The starting design is an 82-residue minibinder against a SAM-dependent methyltransferase from an unclassified Stenotrophomonas. The target sequence may represent one domain of the protein.

Target: MPGVKTRNVKVTIGGDSYLLRILSDKQQVSDLEGHRKRLHISSAQWGLFGQLWPSGQLLAQAMCRFDIEGKRTLQLSCGIGLASIVLMRRGVEVIASDEHPLAEPFLAHNAALNGLPPVQFHQLRHGRELPTLGNFDLIIASDVLHDRSQAEVIANVVRHHAKPRAEVVLTDPGLSSREEFSQMLVKQRFALKLTRCRMHDSDREPYRGQLLHYSRNMITATT

Starting design: MSEEELREILEDAERAVREMEEENPPFPMFISNGRLVSVLKESPNRYRVWILLEDGISMDTYILTKDGDRFTVRKLSDSERR

Backbone model:
Amino acid sequence: MPGVKTRNVKVTIGGDSYLLRILSDKQQVSDLEGHRKRLHISSAQWGLFGQLWPSGQLLAQAMCRFDIEGKRTLQLSCGIGLASIVLMRRGVEVIASDEHPLAEPFLAHNAALNGLPPVQFHQLRHGRELPTLGNFDLIIASDVLHDRSQAEVIANVVRHHAKPRAEVVLTDPGLSSREEFSQMLVKQRFALKLTRCRMHDSDREPYRGQLLHYSRNMITATT
Amino acid sequence: MSEEELREILEDAERAVREMEEENPPFPMFISNGRLVSVLKESPNRYRVWILLEDGISMDTYILTKDGDRFTVRKLSDSERR
Repeated sequence: MPGVKTRNVKVTIGGDSYLLRILSDKQQVSDLEGHRKRLHISSAQWGLFGQLWPSGQLLAQAMCRFDIEGKRTLQLSCGIGLASIVLMRRGVEVIASDEHPLAEPFLAHNAALNGLPPVQFHQLRHGRELPTLGNFDLIIASDVLHDRSQAEVIANVVRHHAKPRAEVVLTDPGLSSREEFSQMLVKQRFALKLTRCRMHDSDREPYRGQLLHYSRNMITATT
Repeated sequence: MSEEELREILEDAERAVREMEEENPPFPMFISNGRLVSVLKESPNRYRVWILLEDGISMDTYILTKDGDRFTVRKLSDSERR
């Protein structure tokens, strides 16, 4: 029976070991029947799925010690699920989402590989699928600011689903839409703290990344 | 998808489960009748199957329960999916 090629890799995040099933190579899953266009997924996003990227590892490391007590958390573009799995091991309520059709199975497989219960998953489609989920204290993602269209989608999710007191944490290598996204969130009254990060991960090029921490505390009217 | 296509896909999923039990390989993700299929063992004798629908967006989810050499199949409702 023909299959999608995968492999298991072991990573250490925050001193703990995780076993992850990933796609074997940076191969693109065939875009049968134009699924990418109907999902409004860019060619870059489609081709990036299924890998263990440095920015995703940085996000997971940040989530190991992030103050998550009592915080309802949404992960956008969860990919193979590493950051959500780190949070699930910490015992917090996590809802994961991604536009890619493989995200749900990969997340479920990776949770099971680490002895965890299923992570609640909702597929994101233009942000409209999420209104039934309510609001969140923390919204996280990695590698989501590739272009203005994606930045607008993420900012719209934040507008509809962030609580008046909320945090948004993103990691990436300095993607092109960062400045535009930050302006969109400042309009929503978020303040940004940027931390630059540096990792040596391969023999080709050291990883240079950043953690974008947006915080908001809007006082809402009582009753 | 037709009833015959679904039957063939589920038979392929049952075969994949039997192969997993014999060799303990990585959980399968495969193509059957042009549909992407993924199988996960949730507990002894219980397997979850995802089948990508024609819209390329939605998945139907099934539970396979193994009893000896036989499987029973139940489709999960949207409210039962997690």

Every structure and outcome here is a computer prediction, and none has been confirmed by experiment.

The binder lays its strands against the target helix running through L102, P105, F106, A108 and H109, using M29, L36, S38, L40 and W50. Binder M29 also pairs its backbone with target V4, while binder D12 and F30 rest on target M1. Binder loops reach target R21, P101, Q123 and R125, and binder R81 forms a salt bridge with target E104.

Mutations are all in the binder. Each variant is compared with its parent, the best design so far.

## Variant 1: F30W and T65I

With F30W and T65I, the design ranks lower than the parent. F30, in the first strand, packs against target M1, whereas T65, in the fourth, has no lasting target contact. The variant cannot be placed reliably on the target. Tryptophan may be too bulky beside M1, but the two mutations cannot be separated.

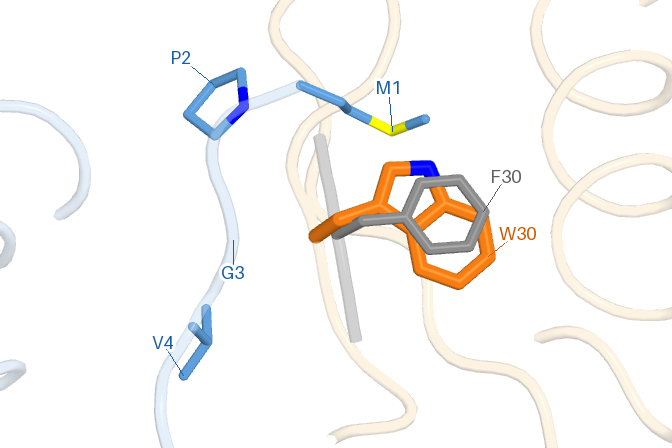
F30W near target M1 through V4, with the old side chain gray, the new one orange and target residues blue. Each close-up shows one of several predicted models, with close polar atoms joined by dashes; the text counts only contacts that most of the models share.

## Variant 2: F30I and D55P

The pair F30I and D55P also scores below the parent. Isoleucine replaces the flat ring on target M1 with a branched side chain, and proline stiffens a loop where D55 only grazes target R38. Either could explain why no dependable binding arrangement emerges.

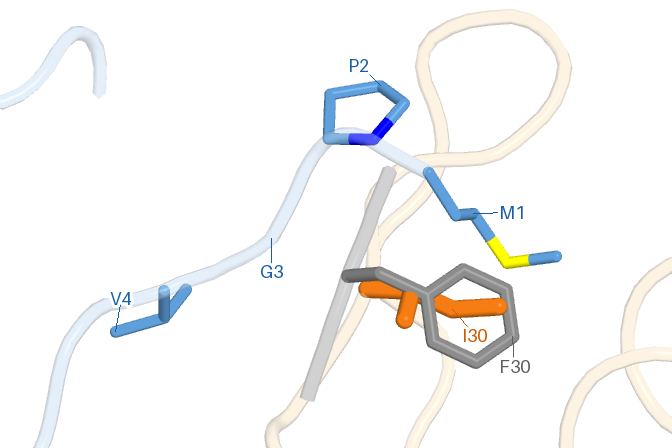
F30I beside target M1, P2, G3 and V4.

## Variant 3: P26G and M29F

P26G with M29F ranks about level with the parent, which is retained. G26 gives up a faint contact with target R21. F29 keeps the backbone hydrogen bond to target V4 and the packing on V4, P105 and F106, and extends to T6 and L102. Binder R15 and L52 pick up target M1 and H35 respectively, but binder I57 loses its backbone hydrogen bond to target Q123. The ring seems to fit, with no net gain in this pairing.

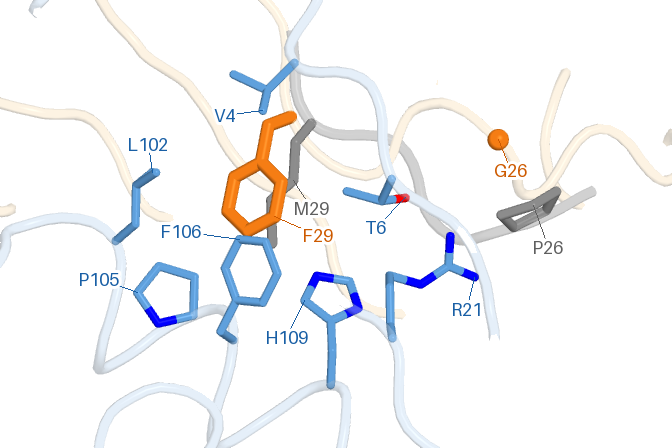
M29F and P26G with target V4, T6, R21, L102, P105, F106 and H109.

## Variant 4: F30G and L36V

A design carrying F30G and L36V is less likely to bind, by the model. Glycine removes the side chain that covers target M1 and tends to weaken strands, while valine shortens the one reaching target L102 from the second strand. The position of the binder becomes uncertain. Every F30 replacement has fared poorly, suggesting that phenylalanine suits the spot, although none was tested alone.

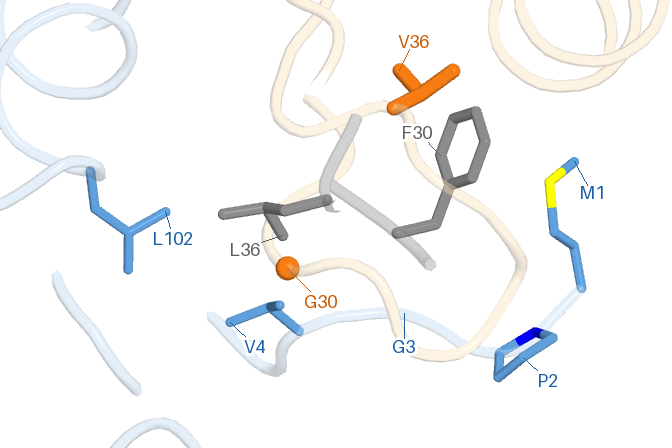
F30G and L36V laid onto the parent's pose, near target M1 through V4 and L102.

## Variant 5: L36I and S38A

Together, L36I and S38A are predicted to destabilize the complex. In the parent, L36 packs on target L102, and S38 sits against target P105 and hydrogen-bonds to H109. Isoleucine stays hydrophobic, but alanine has no hydroxyl for that bond. This is a plausible reason for the lack of a reliable placement, though unproven.

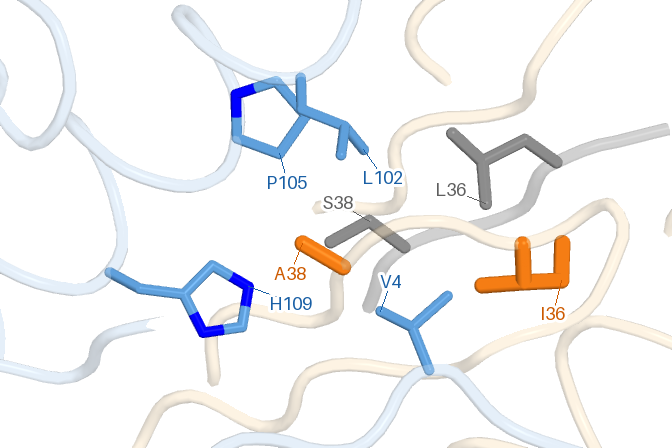
S38A and L36I laid onto the parent's pose, with target V4, L102, P105 and H109.

## Variant 6: M29Y

M29Y alone scores below the parent. Methionine lies among target V4, P105 and F106, and with tyrosine the model finds no convincing complex. Since phenylalanine was accommodated in variant 3, the likely problem is the added hydroxyl, which needs room and a polar partner in a largely hydrophobic patch.

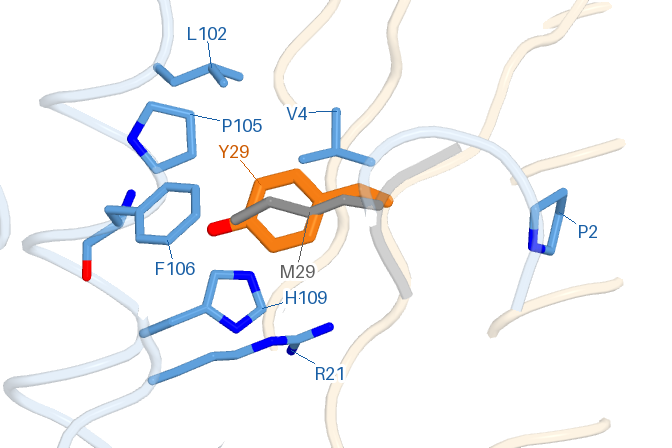
M29Y among target P2, V4, R21, L102, P105, F106 and H109.

## Variant 7: L36I and D55G

Combining L36I with D55G ranks higher, and this design becomes the parent. I36 packs on target L102 as leucine did. G55 lightly brushes target E33 and H35 as well as R38, so a smaller, more flexible residue may let this loop settle closer. Binder R15 gains target M1 and binder M29 gains target L102, while binder S58 loses its hydrogen bond to target R125. Neither mutation can claim the gain alone, but the tolerance of I36 here points toward S38A as the liability in variant 5.

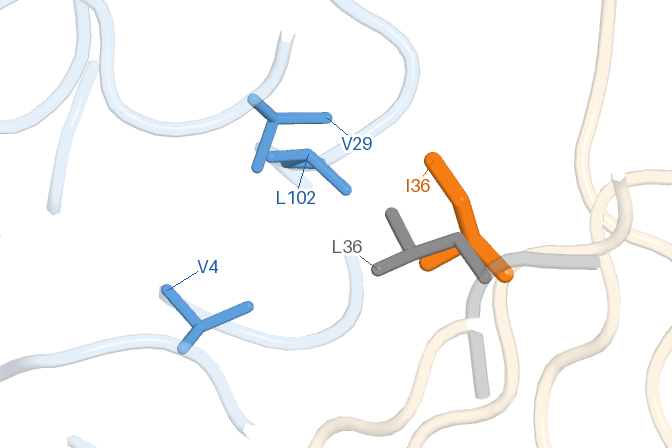
L36I with target V4, V29 and L102.

## Variant 8: R35A

R35A is predicted to stabilize the complex and is carried forward. Neither arginine nor alanine at this second-strand position has a persistent contact with the target. Nearby, binder D12 takes over from binder R15 in packing on target M1. The effect appears indirect, and the contacts do not explain it.

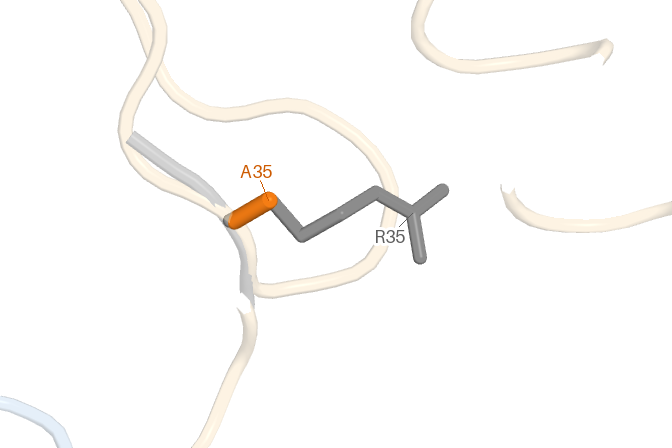
R35A, with no target residue close enough to be drawn.

## Variant 9: M29F and L52V

M29F paired with L52V ranks far lower than the parent. M29 lies on target V4, L102, P105 and F106, and L52, in the third strand, spans target H35 and P101. The variant has no trustworthy placement. Valine may be too short for that span, and the earlier tolerance of F29 casts more suspicion on L52V, though the parent has since changed.

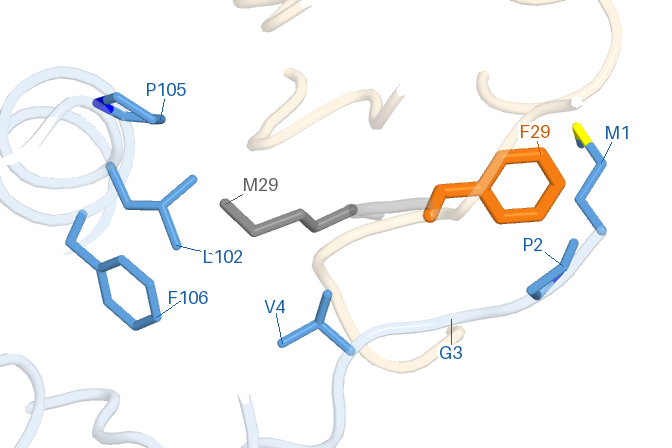
M29F laid onto the parent's pose, near target M1 through V4, L102, P105 and F106.

## Variant 10: D12A

By the model, D12A makes the design much less likely to bind. D12 reaches from the binder's helix to pack on target M1, and with alanine no well-defined complex is predicted. The aspartate's reach or charge probably helps seat the start of the target chain, although this modest contact does not fully explain so large a drop.

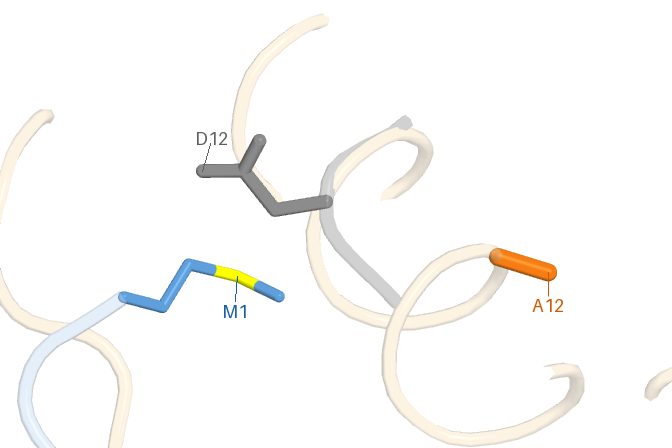
D12A laid onto the parent's pose, beside target M1.

## Variant 11: I31R and L40V

The variant with I31R and L40V scores far below the parent. I31 pairs its backbone with target P2 and packs on target L32, while L40 covers target A108 and H109. Arginine brings a charge to a hydrophobic contact, and valine has less reach toward the target helix. Either might account for the binder no longer docking reliably.

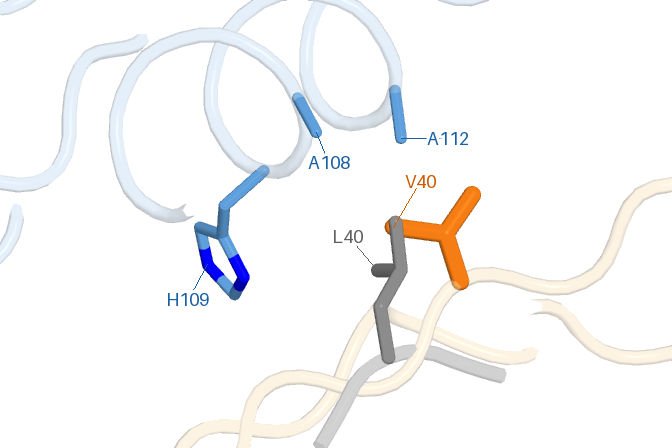
L40V facing target A108, H109 and A112.

## Variant 12: M29F and L52T

M29F with L52T is predicted to destabilize the complex. F29 keeps methionine's contacts and adds target T6 and H109, but T52 leaves target H35 and only skims P101. Binder F27 loses target H109, binder I57 loses its bond to target Q123, and binder M59 shifts from target L102 to P101. Taken with variant 9, this suggests that position 52 needs leucine's length, with the caveat that both variants also carry F29.

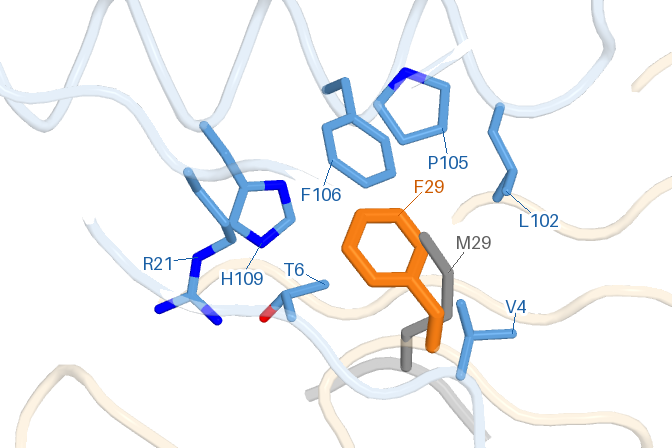
M29F among target V4, T6, R21, L102, P105, F106 and H109.

## Variant 13: E21L

On its own, E21L ranks far lower. Binder E21 is in the helix and has no stable contact with the target, yet the leucine variant cannot be positioned with confidence. Interface contacts offer no explanation. Losing the charge might disturb the binder's own structure.

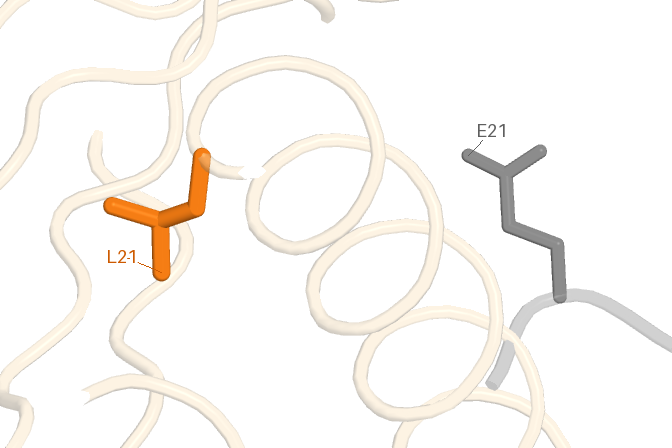
E21L laid onto the parent's pose, with no target residue close enough to be drawn.

## Variant 14: D12L and A16H

D12L and A16H together score far below the parent. Both helix positions face target M1, with D12 packing on it and A16 just grazing it, and the variant has no reliable placement. Histidine may crowd the site. As neither alanine nor leucine has worked at position 12, the aspartate's polarity may matter more than its size.

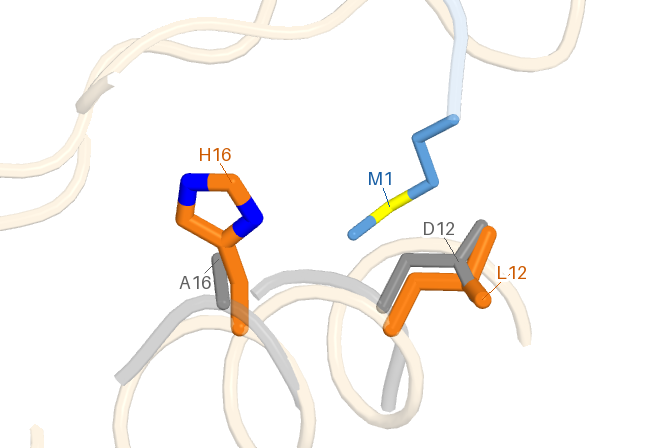
D12L and A16H laid onto the parent's pose, beside target M1.

## Variant 15: P25D and G56E

With the loop mutations P25D and G56E, the design is more likely to bind, by the model, and becomes the parent. P25 had no regular target contact, whereas D25 forms a salt bridge with target R21. G56 made a backbone hydrogen bond to target H35, but E56 holds no steady contact here. Binder S58 gains a hydrogen bond to target Q123. The new charge pair is the most apparent benefit, though it is not tested separately.

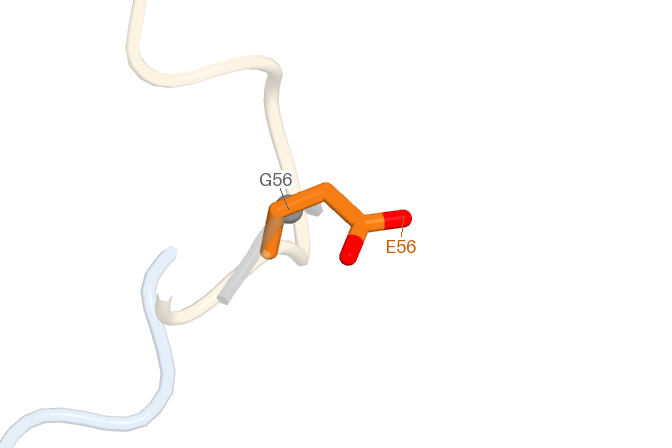
G56E, with no target residue close enough to be drawn.

## Variant 16: E19R and M29L

E19R plus M29L scores above the parent, and both are kept. Helix position 19 makes no consistent target contact with either charge. L29 preserves the backbone bond to target V4 and the packing on V4 and F106, but lets go of L102. Leucine is less flexible than methionine and may be cheaper to fix in place, but the contacts do not reveal which mutation helps.

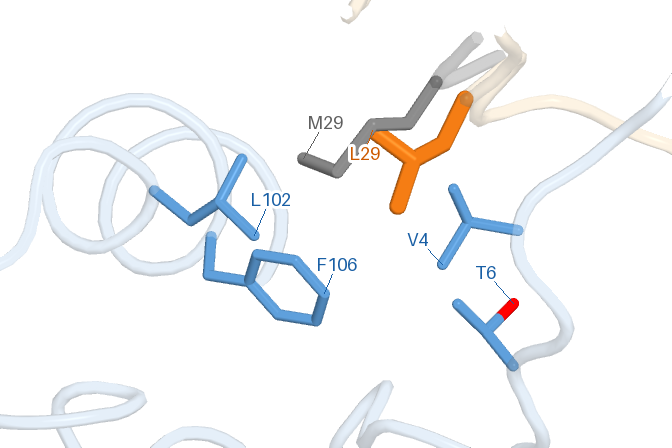
M29L with target V4, T6, L102 and F106.

## Variant 17: R15E and I31L

The combination of R15E and I31L ranks lower than the parent. Helix position 15 has no sustained target contact before or after, and L31 retains the backbone bond to target P2. The contacts leave the decline unexplained. The charge reversal or leucine's weaker preference for strands could contribute.

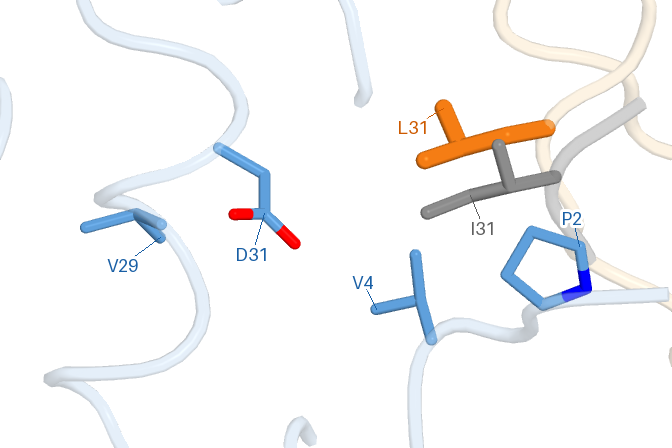
I31L near target P2, V4, V29 and D31.

## The final design

The best design is variant 16, which carries E19R, P25D, M29L, R35A, L36I, D55G and G56E. It ranks far higher than the start, and its interface is predicted with confidence.

Final design: MSEEELREILEDAERAVRRMEEENDPFPLFISNGAIVSVLKESPNRYRVWILLEGEISMDTYILTKDGDRFTVRKLSDSERR

In this complex, binder I36 packs on target L32, and the backbones of binder G55 and E56 hydrogen-bond to target R38 and H35 respectively, the latter a bond not seen when E56 was introduced.

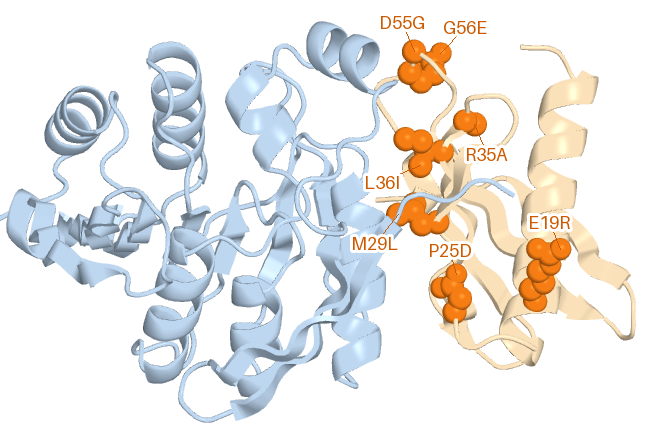
The final complex, with the target pale blue, the binder pale orange and side chains that differ from the start as orange spheres.

## What the predictions favor

The predictions favor a binder strand that pairs with target P2 and V4 through the backbones of I31 and L29. Position 29 suits a nonpolar side chain against target V4 and F106, and target M1 is best flanked by binder D12 and F30.

The target surface from P101 to H109 calls for mostly hydrophobic cover, supplied by binder F27, L40, W50, L52 and M59, with the small S38 against target P105. At the edges, the model favors an acidic residue at binder position 25 opposite target R21, and a flexible loop from G55 to S58 that hydrogen-bonds to target H35, R38, Q123 and R125.

The clearest changes to avoid are M29Y, D12A and E21L, each unfavorable alone. Paired mutations also argue, less firmly, against replacing binder F30, I31 or S38 and against shortening L40 or L52. Binder positions 21 and 35 show that even residues without target contacts can shift predicted binding in either direction.